Engineer: A single tryptophan stands out in this site, among glycine-rich loops and charged side chains. It belongs to our target, a cupin type-2 domain-containing protein from Deinococcaceae.

The target sequence is MEKLSVDFSSASSFRALPATVGMLTFTAGTRLPAQGVSVHAQDEVSFILKGELRATSGGESWTLREGDVTLIPAGEEHWADVVSDVTLCYVLLERPTERNAP

The starting antibody Fv, numbered sequentially along each chain, is VH: QVQLVQSGGGVVQPRRSLRLSCAASGFTEPAYLEHWVRQAPGKGLEWVAVILVEEDAIYYADSVKGRFTVSRDNSKNTLYLQMNSLRAEDTSVYYCARRSTDNTSTPQVPKIKETWGQGTLVTVSS VL: QPVLTQPPSASGSPGQRVTISCSGSSSNIRYSSRNWYQQLPGTAPKLLIYSSNQRASGVPDRFSGSKSGTSASLAISGLQSEDEAVYYCAALDRRRRLRVVFGGGTKLTVL

The two are predicted to dock like this:
């Protein structure tokens, strides 16, 4: 059994293909990302375990608090402002790339 | 003075190959997303392929999958489209496009910018 | 295959406001955010709107985007003669991820 702890006394993430599961903390006043927007090839499911953040994704804005669960679809530009200290757990659901080597 | 310089187009017979190049110059921000988009004469836009640059994740339109290959030379900041087994319906102007964050003036909400090449005509005819 | 549907044409007089609709044909793209592109005659497309309602860098405030459920719109206020162009909406296919679909385009005429 692998465990993620809110105090990070163990690893901050683990892989269970096709998923990566991780846990993060952010201090109040942090912007995610620090500049610009985030986009990624995975669907991102997030569970807000503590705190509050204001997230914008796909042009929709939400205040997220403890107990909220979100899905950010792959390819959707998103960013957030951390309103109070946040602890969250995330799941990145991967899909195979269609890369072909020349 | 940012620009995307496209090259490699022309007239070819069916079942032949061409390689398109898209060289980026003058950019200060890294690209996070790049596209190939085509437009047949007198028609609308058709997406061909996308790359998420940081992840090196590539996806193709069904109409070109298995025949076209995207690659990128990071040292030259150049995007390529290798087009094999060309068909008459591949005749189009081919555009490359590059998306990045505009970090130079972001008062509240980040802005993005997307630069397009001028297009390269590929004509497939017997 | 997912389809984005736009009216083939639209028109307005200088100073007026025009809207161009964009609707998705399947659950894969129906709820996806929209990009909007302007293509002036003989030129490459230009990104106007990303994430349904965010203006790209350098795009004037008179261009705005919105999305409600499955329907999206591009609005152009204070219409100018140089706005005469073809306008395309685009969206990602959620099931296939990162697969992009364009609408058929709307030719805007400024009267």
């Amino acid at each position: 059994m692998e465990k993620l702890s809110v105090d990070f006394s163990s690893a901050s993430s683990f892989r269970a293909l096709p998923a990566t599961v991780g846990m993060l903390t952010f201090t109040a006043g942090t912007r995610l990302p620090a500049q610009g927007v985030s986009v990624h090839a995975q669907d991102e499911v997030s569970f807000i375990l503590k705190g509050e953040l204001r997230a914008t994704s796909g042009g929709e804005s939400w205040t997220l608090r403890e107990g909220d669960v979100t899905l950010i679809p792959a390819g959707e530009e998103h960013w957030a402002d951390v309103v109070s200290d946040v602890t969250l757990c995330y799941v990145l659901l991967e899909r195979p790339t269609e890369r072909n080597a020349p | 003075q940012v620009q995307l310089v496209q090259s490699g187009g022309g007239v070819v017979q069916p079942r032949r190959s061409l390689r398109l190049s898209c060289a980026a110059s003058g950019f200060t921000e890294p690209a996070y997303l790049e596209h190939w988009v085509r437009q047949a004469p007198g028609k609308g836009l058709e997406w061909v392929a996308v790359i998420l640059v940081e992840e090196d994740a590539i996806y193709y339109a069904d109409s070109v999958k298995g025949r076209f290959t995207v690659s990128r030379d990071n040292s030259k900041n150049t995007l390529y489209l290798q087009m094999n087994s060309l068909r008459a319906e591949d005749t189009s102007v081919y555009y490359c496009a590059r998306r990045s964050t505009d970090n130079t003036s972001t008062p509240q909400v980040p802005k993005i910018k997307e630069t397009w090449g001028q297009g390269t005509l590929v004509t497939v005819s017997s | 295959q997912p389809v984005l549907t736009q009216p083939p044409s639209a028109s307005g007089s200088p100073g007026q406001r025009v809207t161009i609709s964009c609707s998705g044909s399947s659950s894969n793209i129906r709820y996806s955010s929209r990009n909007w592109y302007q293509q002036l005659p003989g030129t490459a497309p230009k990104l106007l709107i990303y994430s349904s309602n965010q203006r790209a860098s350098g795009v004037p405030d008179r261009f705005s985007g919105s999305k409600s459920g499955t329907s999206a719109s591009l609005a152009i206020s204070g219409l100018q003669s140089e706005d005469e162009a073809v306008y395309y909406c685009a969206a990602l296919d959620r099931r296939r991820r990162l697969r992009v679909v364009f609408g058929g385009g709307t030719k805007l005429t400024v009267l």

Analyst: That is target W79, which lies against the heavy-chain CDR-H3 loop. All structures and outcomes here are computed rather than measured, with each effect judged by comparing predicted interfaces.

Engineer: Heavy-chain Y59 in CDR-H2 rests on target T97 and E98. What does Y59D do?

Analyst: Predicted affinity is essentially unchanged, so the starting design remains the current lead. The aspartate has no stable contact, and neighboring heavy-chain D56 and I58 lose polar links to the target's 97–99 stretch. The contacts don't explain why this costs so little.

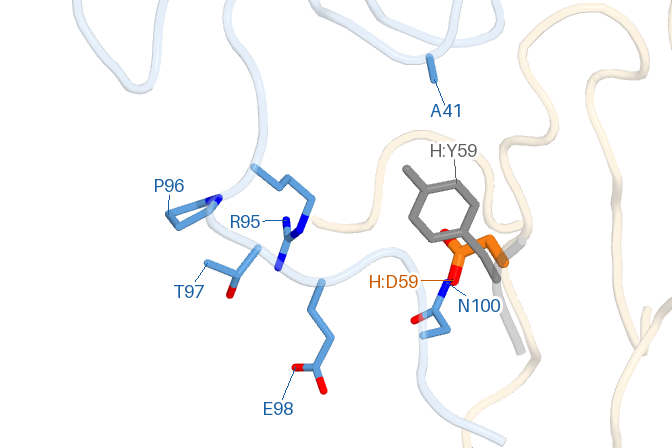
Heavy-chain Y59D near target T97 and E98, with the old side chain gray, the new one orange and target residues blue. In every panel, a dashed line is a polar contact in that particular model; only those that persist from model to model count as bonds in the text.

Engineer: What about heavy-chain I112M with light-chain R97E? The CDR-H3 isoleucine touches target V37, and the CDR-L3 arginine sits near the like charge of target R95.

Analyst: This candidate is predicted to bind more weakly and is dropped. Methionine still reaches V37, but the glutamate lands near target E98, and heavy-chain I58 loses its hold on that stretch. Trading one repulsion for another may be the problem, though neither edit is isolated.

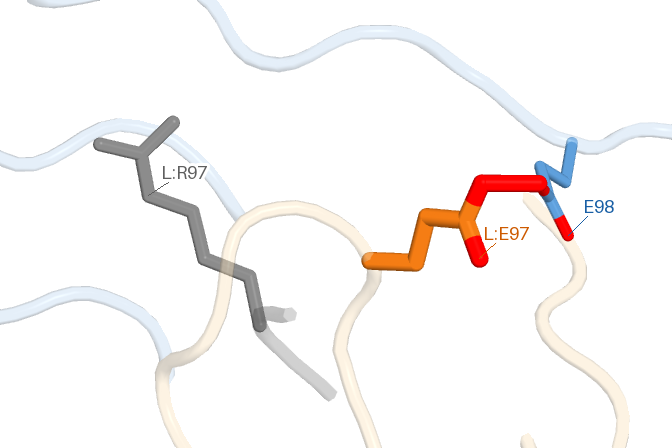
Light-chain R97E beside target E98, with the old binder laid onto the new pose.

Engineer: Heavy-chain P107 in CDR-H3 and light-chain Y31 in CDR-L1 have no consistent target contact. How do P107T and Y31R fare together?

Analyst: Predicted affinity increases, and both edits enter the current lead. Neither new residue settles against the target, but the backbone of heavy-chain Q108 gains a hydrogen bond to target R31, and heavy-chain K65 packs against target E98. Removing proline might let CDR-H3 adjust, although either edit could be responsible.

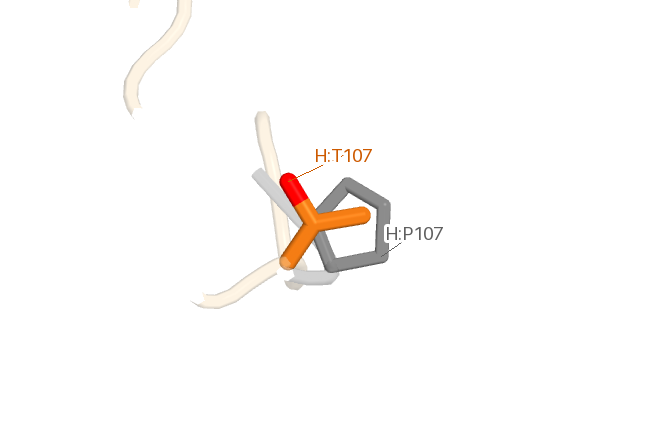
Heavy-chain P107T, with no target residue close enough to be drawn.

Engineer: Heavy-chain Y32 in CDR-H1 lies against target V37, V39 and E77, and hydrogen-bonds to E77. What happens with Y32F?

Analyst: It scores below the current lead. Phenylalanine keeps both valines but loses E77. Since only the hydroxyl is removed, its hydrogen bond to the carboxylate probably matters.

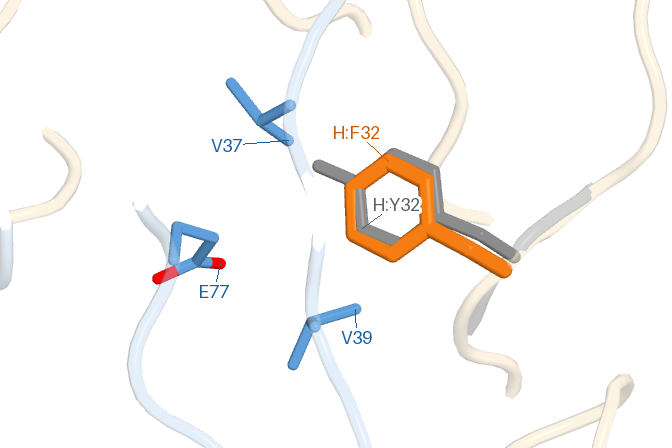
Heavy-chain Y32F with target V37, V39 and E77.

Engineer: In CDR-H3, heavy-chain T101 touches target G36, while D102 has no lasting contact. What do T101A and D102Y give?

Analyst: They score level with the current lead and are not kept. Alanine contacts target G36 and V37, and the tyrosine only grazes G36. Heavy-chain N103 gains hydrogen bonds to target R31 and the A34 backbone, while light-chain Q54 leaves target W79, so gains and losses may cancel.

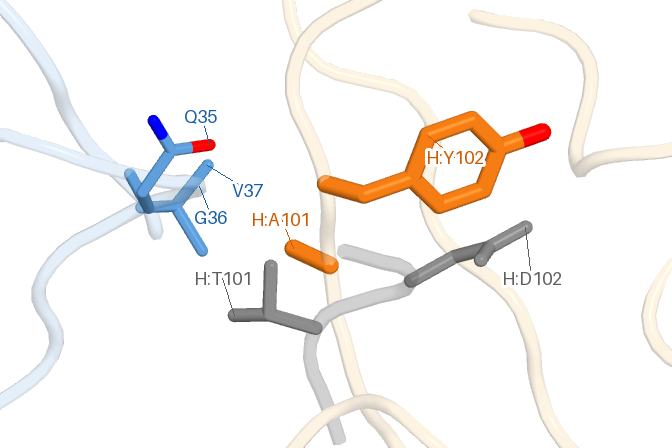
Heavy-chain T101A and D102Y near target Q35, G36 and V37.

Engineer: Suppose heavy-chain T101A comes with Y32L, changing the threonine on target G36 and the tyrosine on target V37, V39 and E77?

Analyst: That is expected to be a weaker binder, so the current lead stays. Leucine retains only V39, and alanine hardly reaches G36. Losing the E77 hydrogen bond is a likely cause, consistent with Y32F.

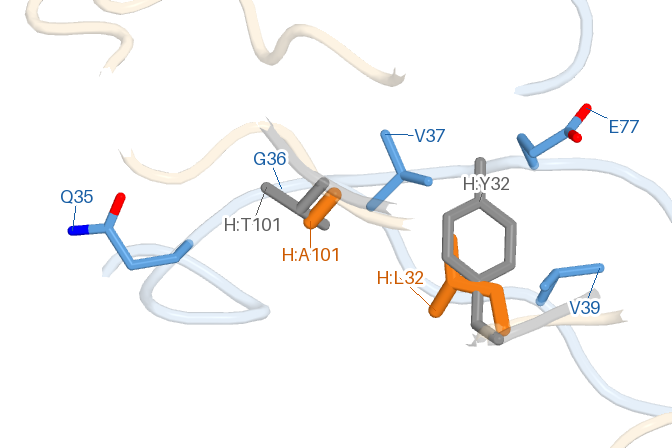
Heavy-chain Y32L and T101A with target G36, V37, V39 and E77.

Engineer: Heavy-chain L52 in CDR-H2 covers target V39, H40 and A41, heavy-chain R99 in CDR-H3 forms a salt bridge with target E77, and light-chain R94 touches target P73. What about L52M, R99F and R94V at those positions?

Analyst: Predicted affinity decreases sharply, and the candidate is discarded. No reliable binding pose emerges, so new contacts can't be assigned. Phenylalanine cannot replace the charge pairing with E77, which is a plausible cause, but any of the edits could contribute.

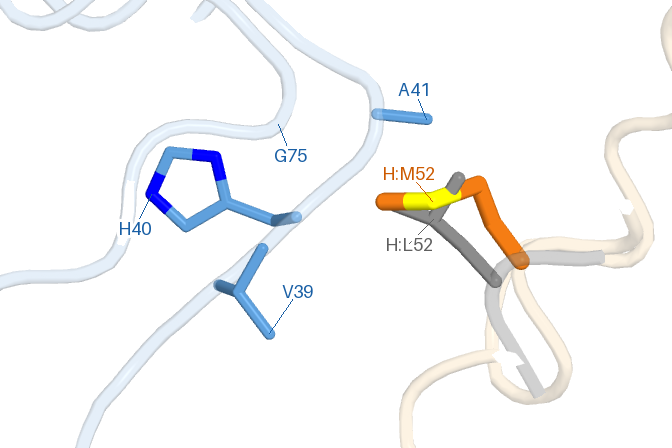
Heavy-chain L52M with target V39, H40, A41 and G75.

Engineer: Take heavy-chain L33F, L52I and D56S. L33 has no regular contact, L52 spans target V39 to A41, and D56 forms a salt bridge with target R99.

Analyst: The prediction hardly moves, and none is retained. Phenylalanine reaches target V39 and G75, isoleucine keeps only A41, and serine brushes target T97 with no salt bridge. The added ring may make up for what the others give away.

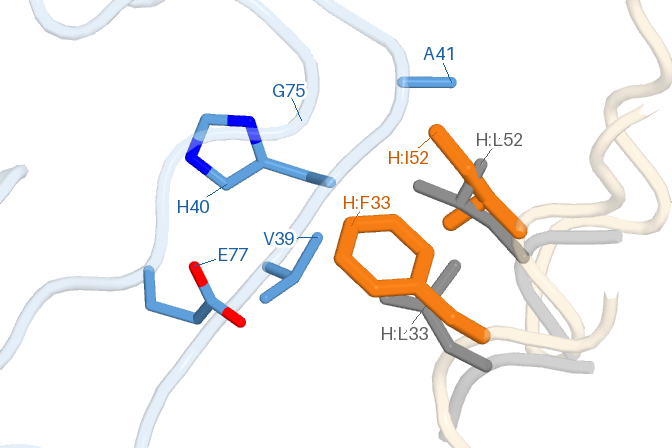
Heavy-chain L52I and L33F near target V39, A41 and G75.

Engineer: Heavy-chain E55 in CDR-H2 sits on target H40 and A41, hydrogen-bonding to the A41 backbone and to Q42. Does E55Q change anything?

Analyst: Predicted affinity holds steady, and the current lead keeps glutamate. Glutamine makes the same contacts, suggesting that they don't need a negative charge.

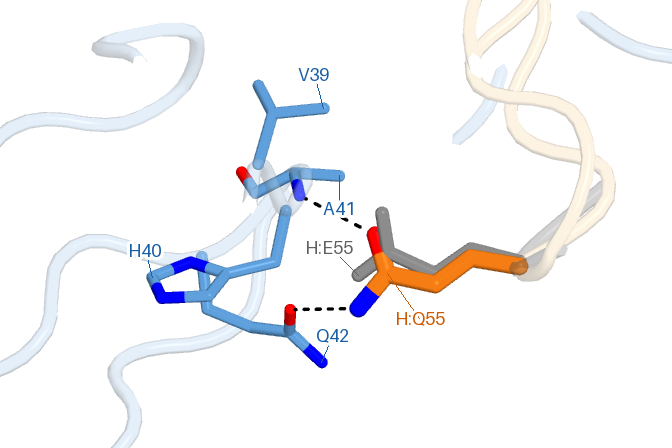
Heavy-chain E55Q with target H40, A41 and Q42.

Engineer: And light-chain S33A, where the CDR-L1 serine meets target G58?

Analyst: It scores about the same and is left out. Alanine meets G58 too, so the hydroxyl appears dispensable.

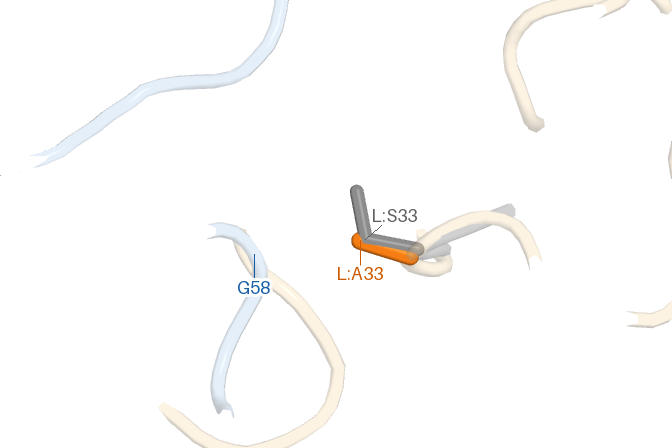
Light-chain S33A beside target G58.

Engineer: What does heavy-chain L52Y do to the leucine's spot on target V39, H40 and A41?

Analyst: This candidate is predicted to bind more tightly and becomes the current lead. Tyrosine contacts H40 and A41 and extends to target G75, though it leaves V39. Elsewhere, heavy-chain N103 gains a hydrogen bond to target Q35, and light-chain Y50 meets target E77. Glycine has no side chain, so the larger ring probably finds room to lie close and span both loops.

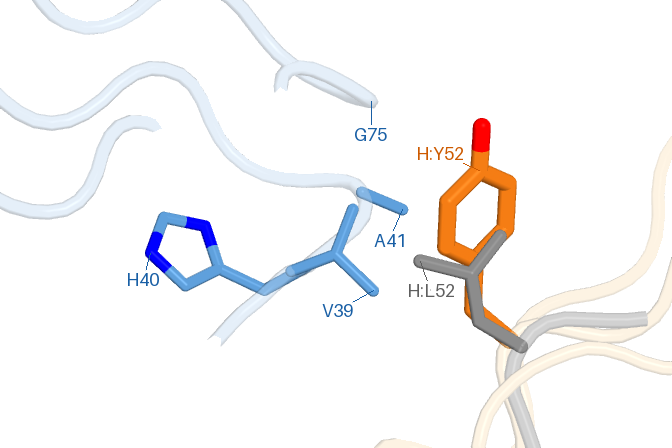
Heavy-chain L52Y with target V39, H40, A41 and G75.

Engineer: With that tyrosine present, heavy-chain E55 touches target H40 and A41 and bonds to the A41 backbone. How does E55Q do here?

Analyst: It ties with the current lead and isn't adopted. Glutamine preserves the H40 contact and the hydrogen bond, which may be enough.

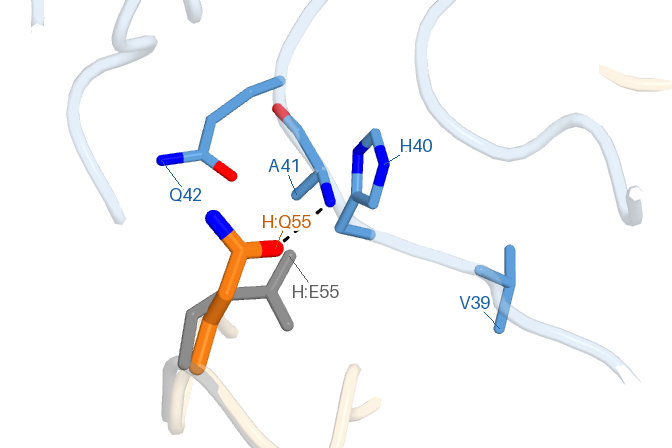
Heavy-chain E55Q near target H40, A41 and Q42.

Engineer: What about heavy-chain Y52L with D102Y? Y52 contacts target H40, A41 and G75, and D102 has no fixed partner.

Analyst: The pair scores far below the current lead and is set aside. Leucine returns to target V39, H40 and A41 without G75, and Y102 finds no partner. The links to target Q35 and E77 that arrived with Y52 vanish, as does a light-chain contact with target W79. Undoing L52Y probably explains part of the drop, but D102Y may add to it.

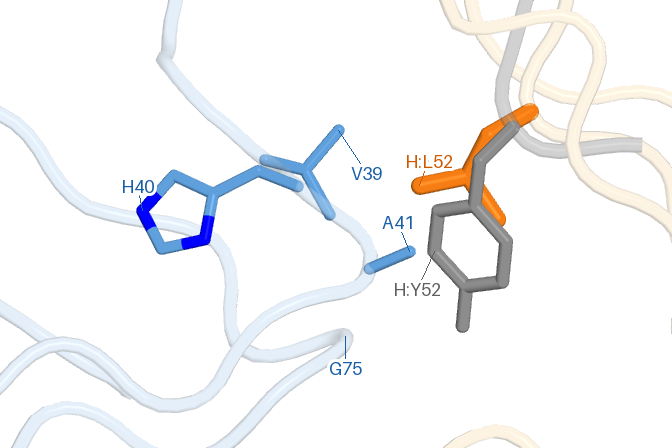
Heavy-chain Y52L with target V39, H40, A41 and G75.

Engineer: Consider heavy-chain E55Q, at target H40 and A41, with light-chain R96K. The CDR-L3 arginine's backbone hydrogen-bonds to target R95.

Analyst: There is no appreciable change in predicted affinity, so neither stays. Glutamine only skims target H40, A41 and Q42, while lysine rests on target P96. Both edits are conservative, which may explain the tolerance.

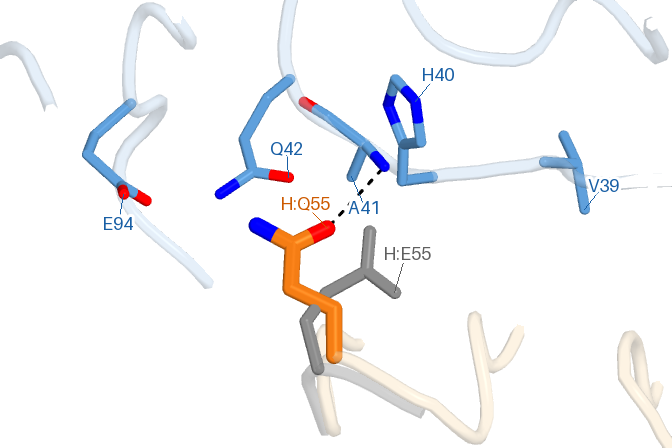
Heavy-chain E55Q with target V39, H40, A41 and Q42.

Engineer: Heavy-chain I58 in CDR-H2 bonds through its backbone to target T97 and E98 and lies against target R99. Heavy-chain T101 touches target G36, and light-chain R97 now forms a salt bridge with target E98. What follows from I58Q, T101E and R97N?

Analyst: The candidate is expected to be a much weaker binder and goes no further. Q58 keeps the same contacts, E101 touches target Q35 and G36, and N97 hydrogen-bonds to target E98 and the P96 backbone. Heavy-chain Y32 loses its packing against target E77. A charge crowded against the glycine loop might disturb that region, but the edits can't be separated.

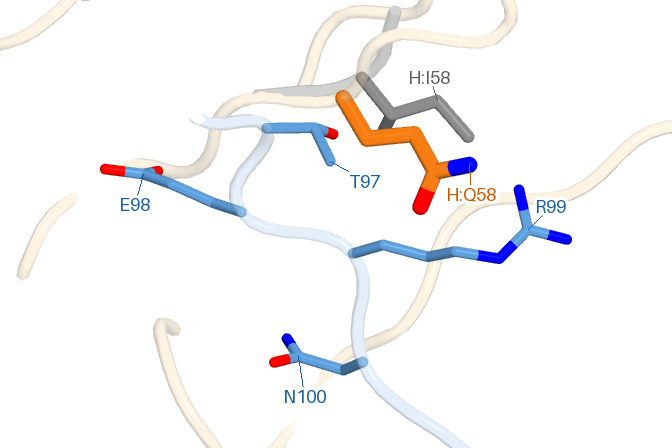
Heavy-chain I58Q along target T97, E98, R99 and N100.

Engineer: How about heavy-chain Y59I and Q108S with light-chain R97V? Y59 touches target E98, Q108 in CDR-H3 just grazes target R31, and R97 has its salt bridge to target E98.

Analyst: Predicted affinity increases, and all three join the current lead. S108 hydrogen-bonds to target R31 and D81, I59 rests on target T97, and V97 on target P96. Heavy-chain D56 gives up its salt bridge with target R99 and settles against N100. A short polar side chain may fit the charged strand residues, while branched nonpolar ones suit proline and threonine's methyl group, though no edit earns the credit alone.

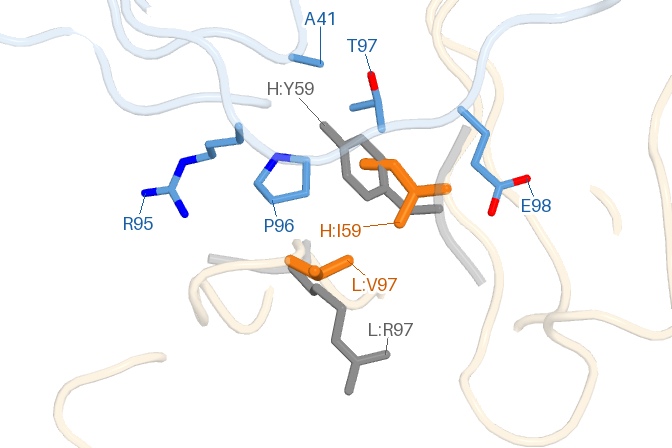
Heavy-chain Y59I and light-chain R97V near target P96, T97 and E98.

Engineer: Light-chain S33 and CDR-L2's S51 both meet target G58, and light-chain L98 touches target A74 and R95. What do S33Q, S51R and L98F do?

Analyst: They score far below the current lead and are rejected. The complex has no dependable pose, so the cause is uncertain. Each edit adds bulk, which could prevent a close approach to these loops.

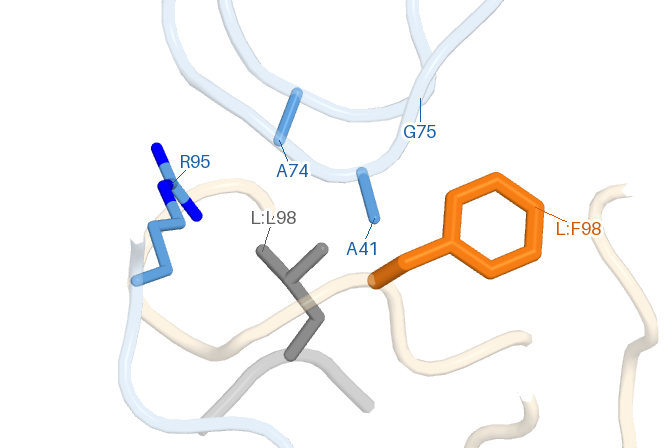
Light-chain L98F with target A41, A74, G75 and R95.

Engineer: Heavy-chain E55 still touches target H40 and A41, with hydrogen bonds to the A41 backbone and, from its own backbone, to target R99. What does E55Q do in this setting?

Analyst: Predicted affinity stays about level, and glutamate remains. Glutamine keeps only the H40 contact, so those hydrogen bonds seem to contribute little.

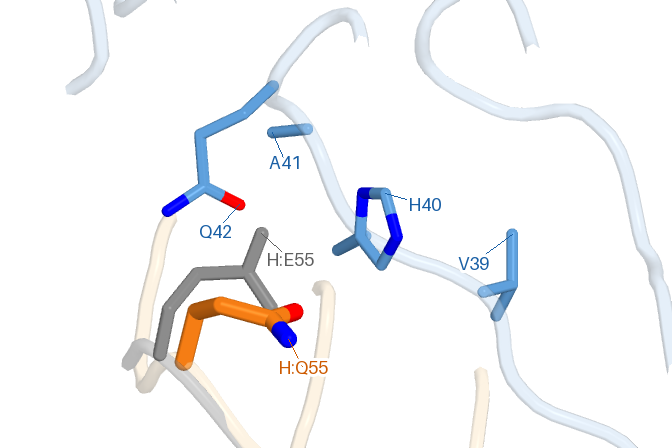
Heavy-chain E55Q beside target H40, A41 and Q42.

Engineer: Which design comes out best overall?

Analyst: The one with heavy-chain L52Y, Y59I, P107T and Q108S plus light-chain Y31R and R97V. It is predicted to bind far more tightly than the start, with a confidently modelled interface.

Its sequence is VH: QVQLVQSGGGVVQPRRSLRLSCAASGFTEPAYLEHWVRQAPGKGLEWVAVIYVEEDAIIYADSVKGRFTVSRDNSKNTLYLQMNSLRAEDTSVYYCARRSTDNTSTTSVPKIKETWGQGTLVTVSS VL: QPVLTQPPSASGSPGQRVTISCSGSSSNIRRSSRNWYQQLPGTAPKLLIYSSNQRASGVPDRFSGSKSGTSASLAISGLQSEDEAVYYCAALDRRRVLRVVFGGGTKLTVL

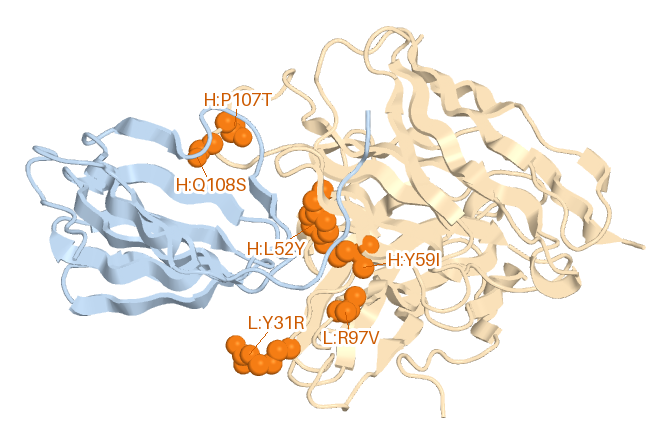
The final complex, with the target pale blue, the binder pale orange and side chains that differ from the start as orange spheres.

Engineer: So what does this target want from a binder?

Analyst: The predictions most clearly favor two heavy-chain tyrosines: Y32, with its ring on target V37 and V39 and its hydroxyl on E77, and Y52, spanning target V39 to A41 and G75. Heavy-chain R99 also pairs with target E77, and heavy-chain P110 covers target W79, though neither is tested alone.

On evidence from combined edits, they favor a small polar residue at heavy-chain 108 facing target R31 and D81, and branched nonpolar residues at heavy-chain 59 and light-chain 97 along target P96 and T97. Heavy-chain 55 accepts glutamate or glutamine, and light-chain 33 serine or alanine.

They argue against removing the heavy-chain Y32 hydroxyl or returning Y52 to leucine. More tentatively, they disfavor losing the salt bridge to target E77, placing an acid near target E98 or G36, and adding bulk where the light chain meets target G58 and A74.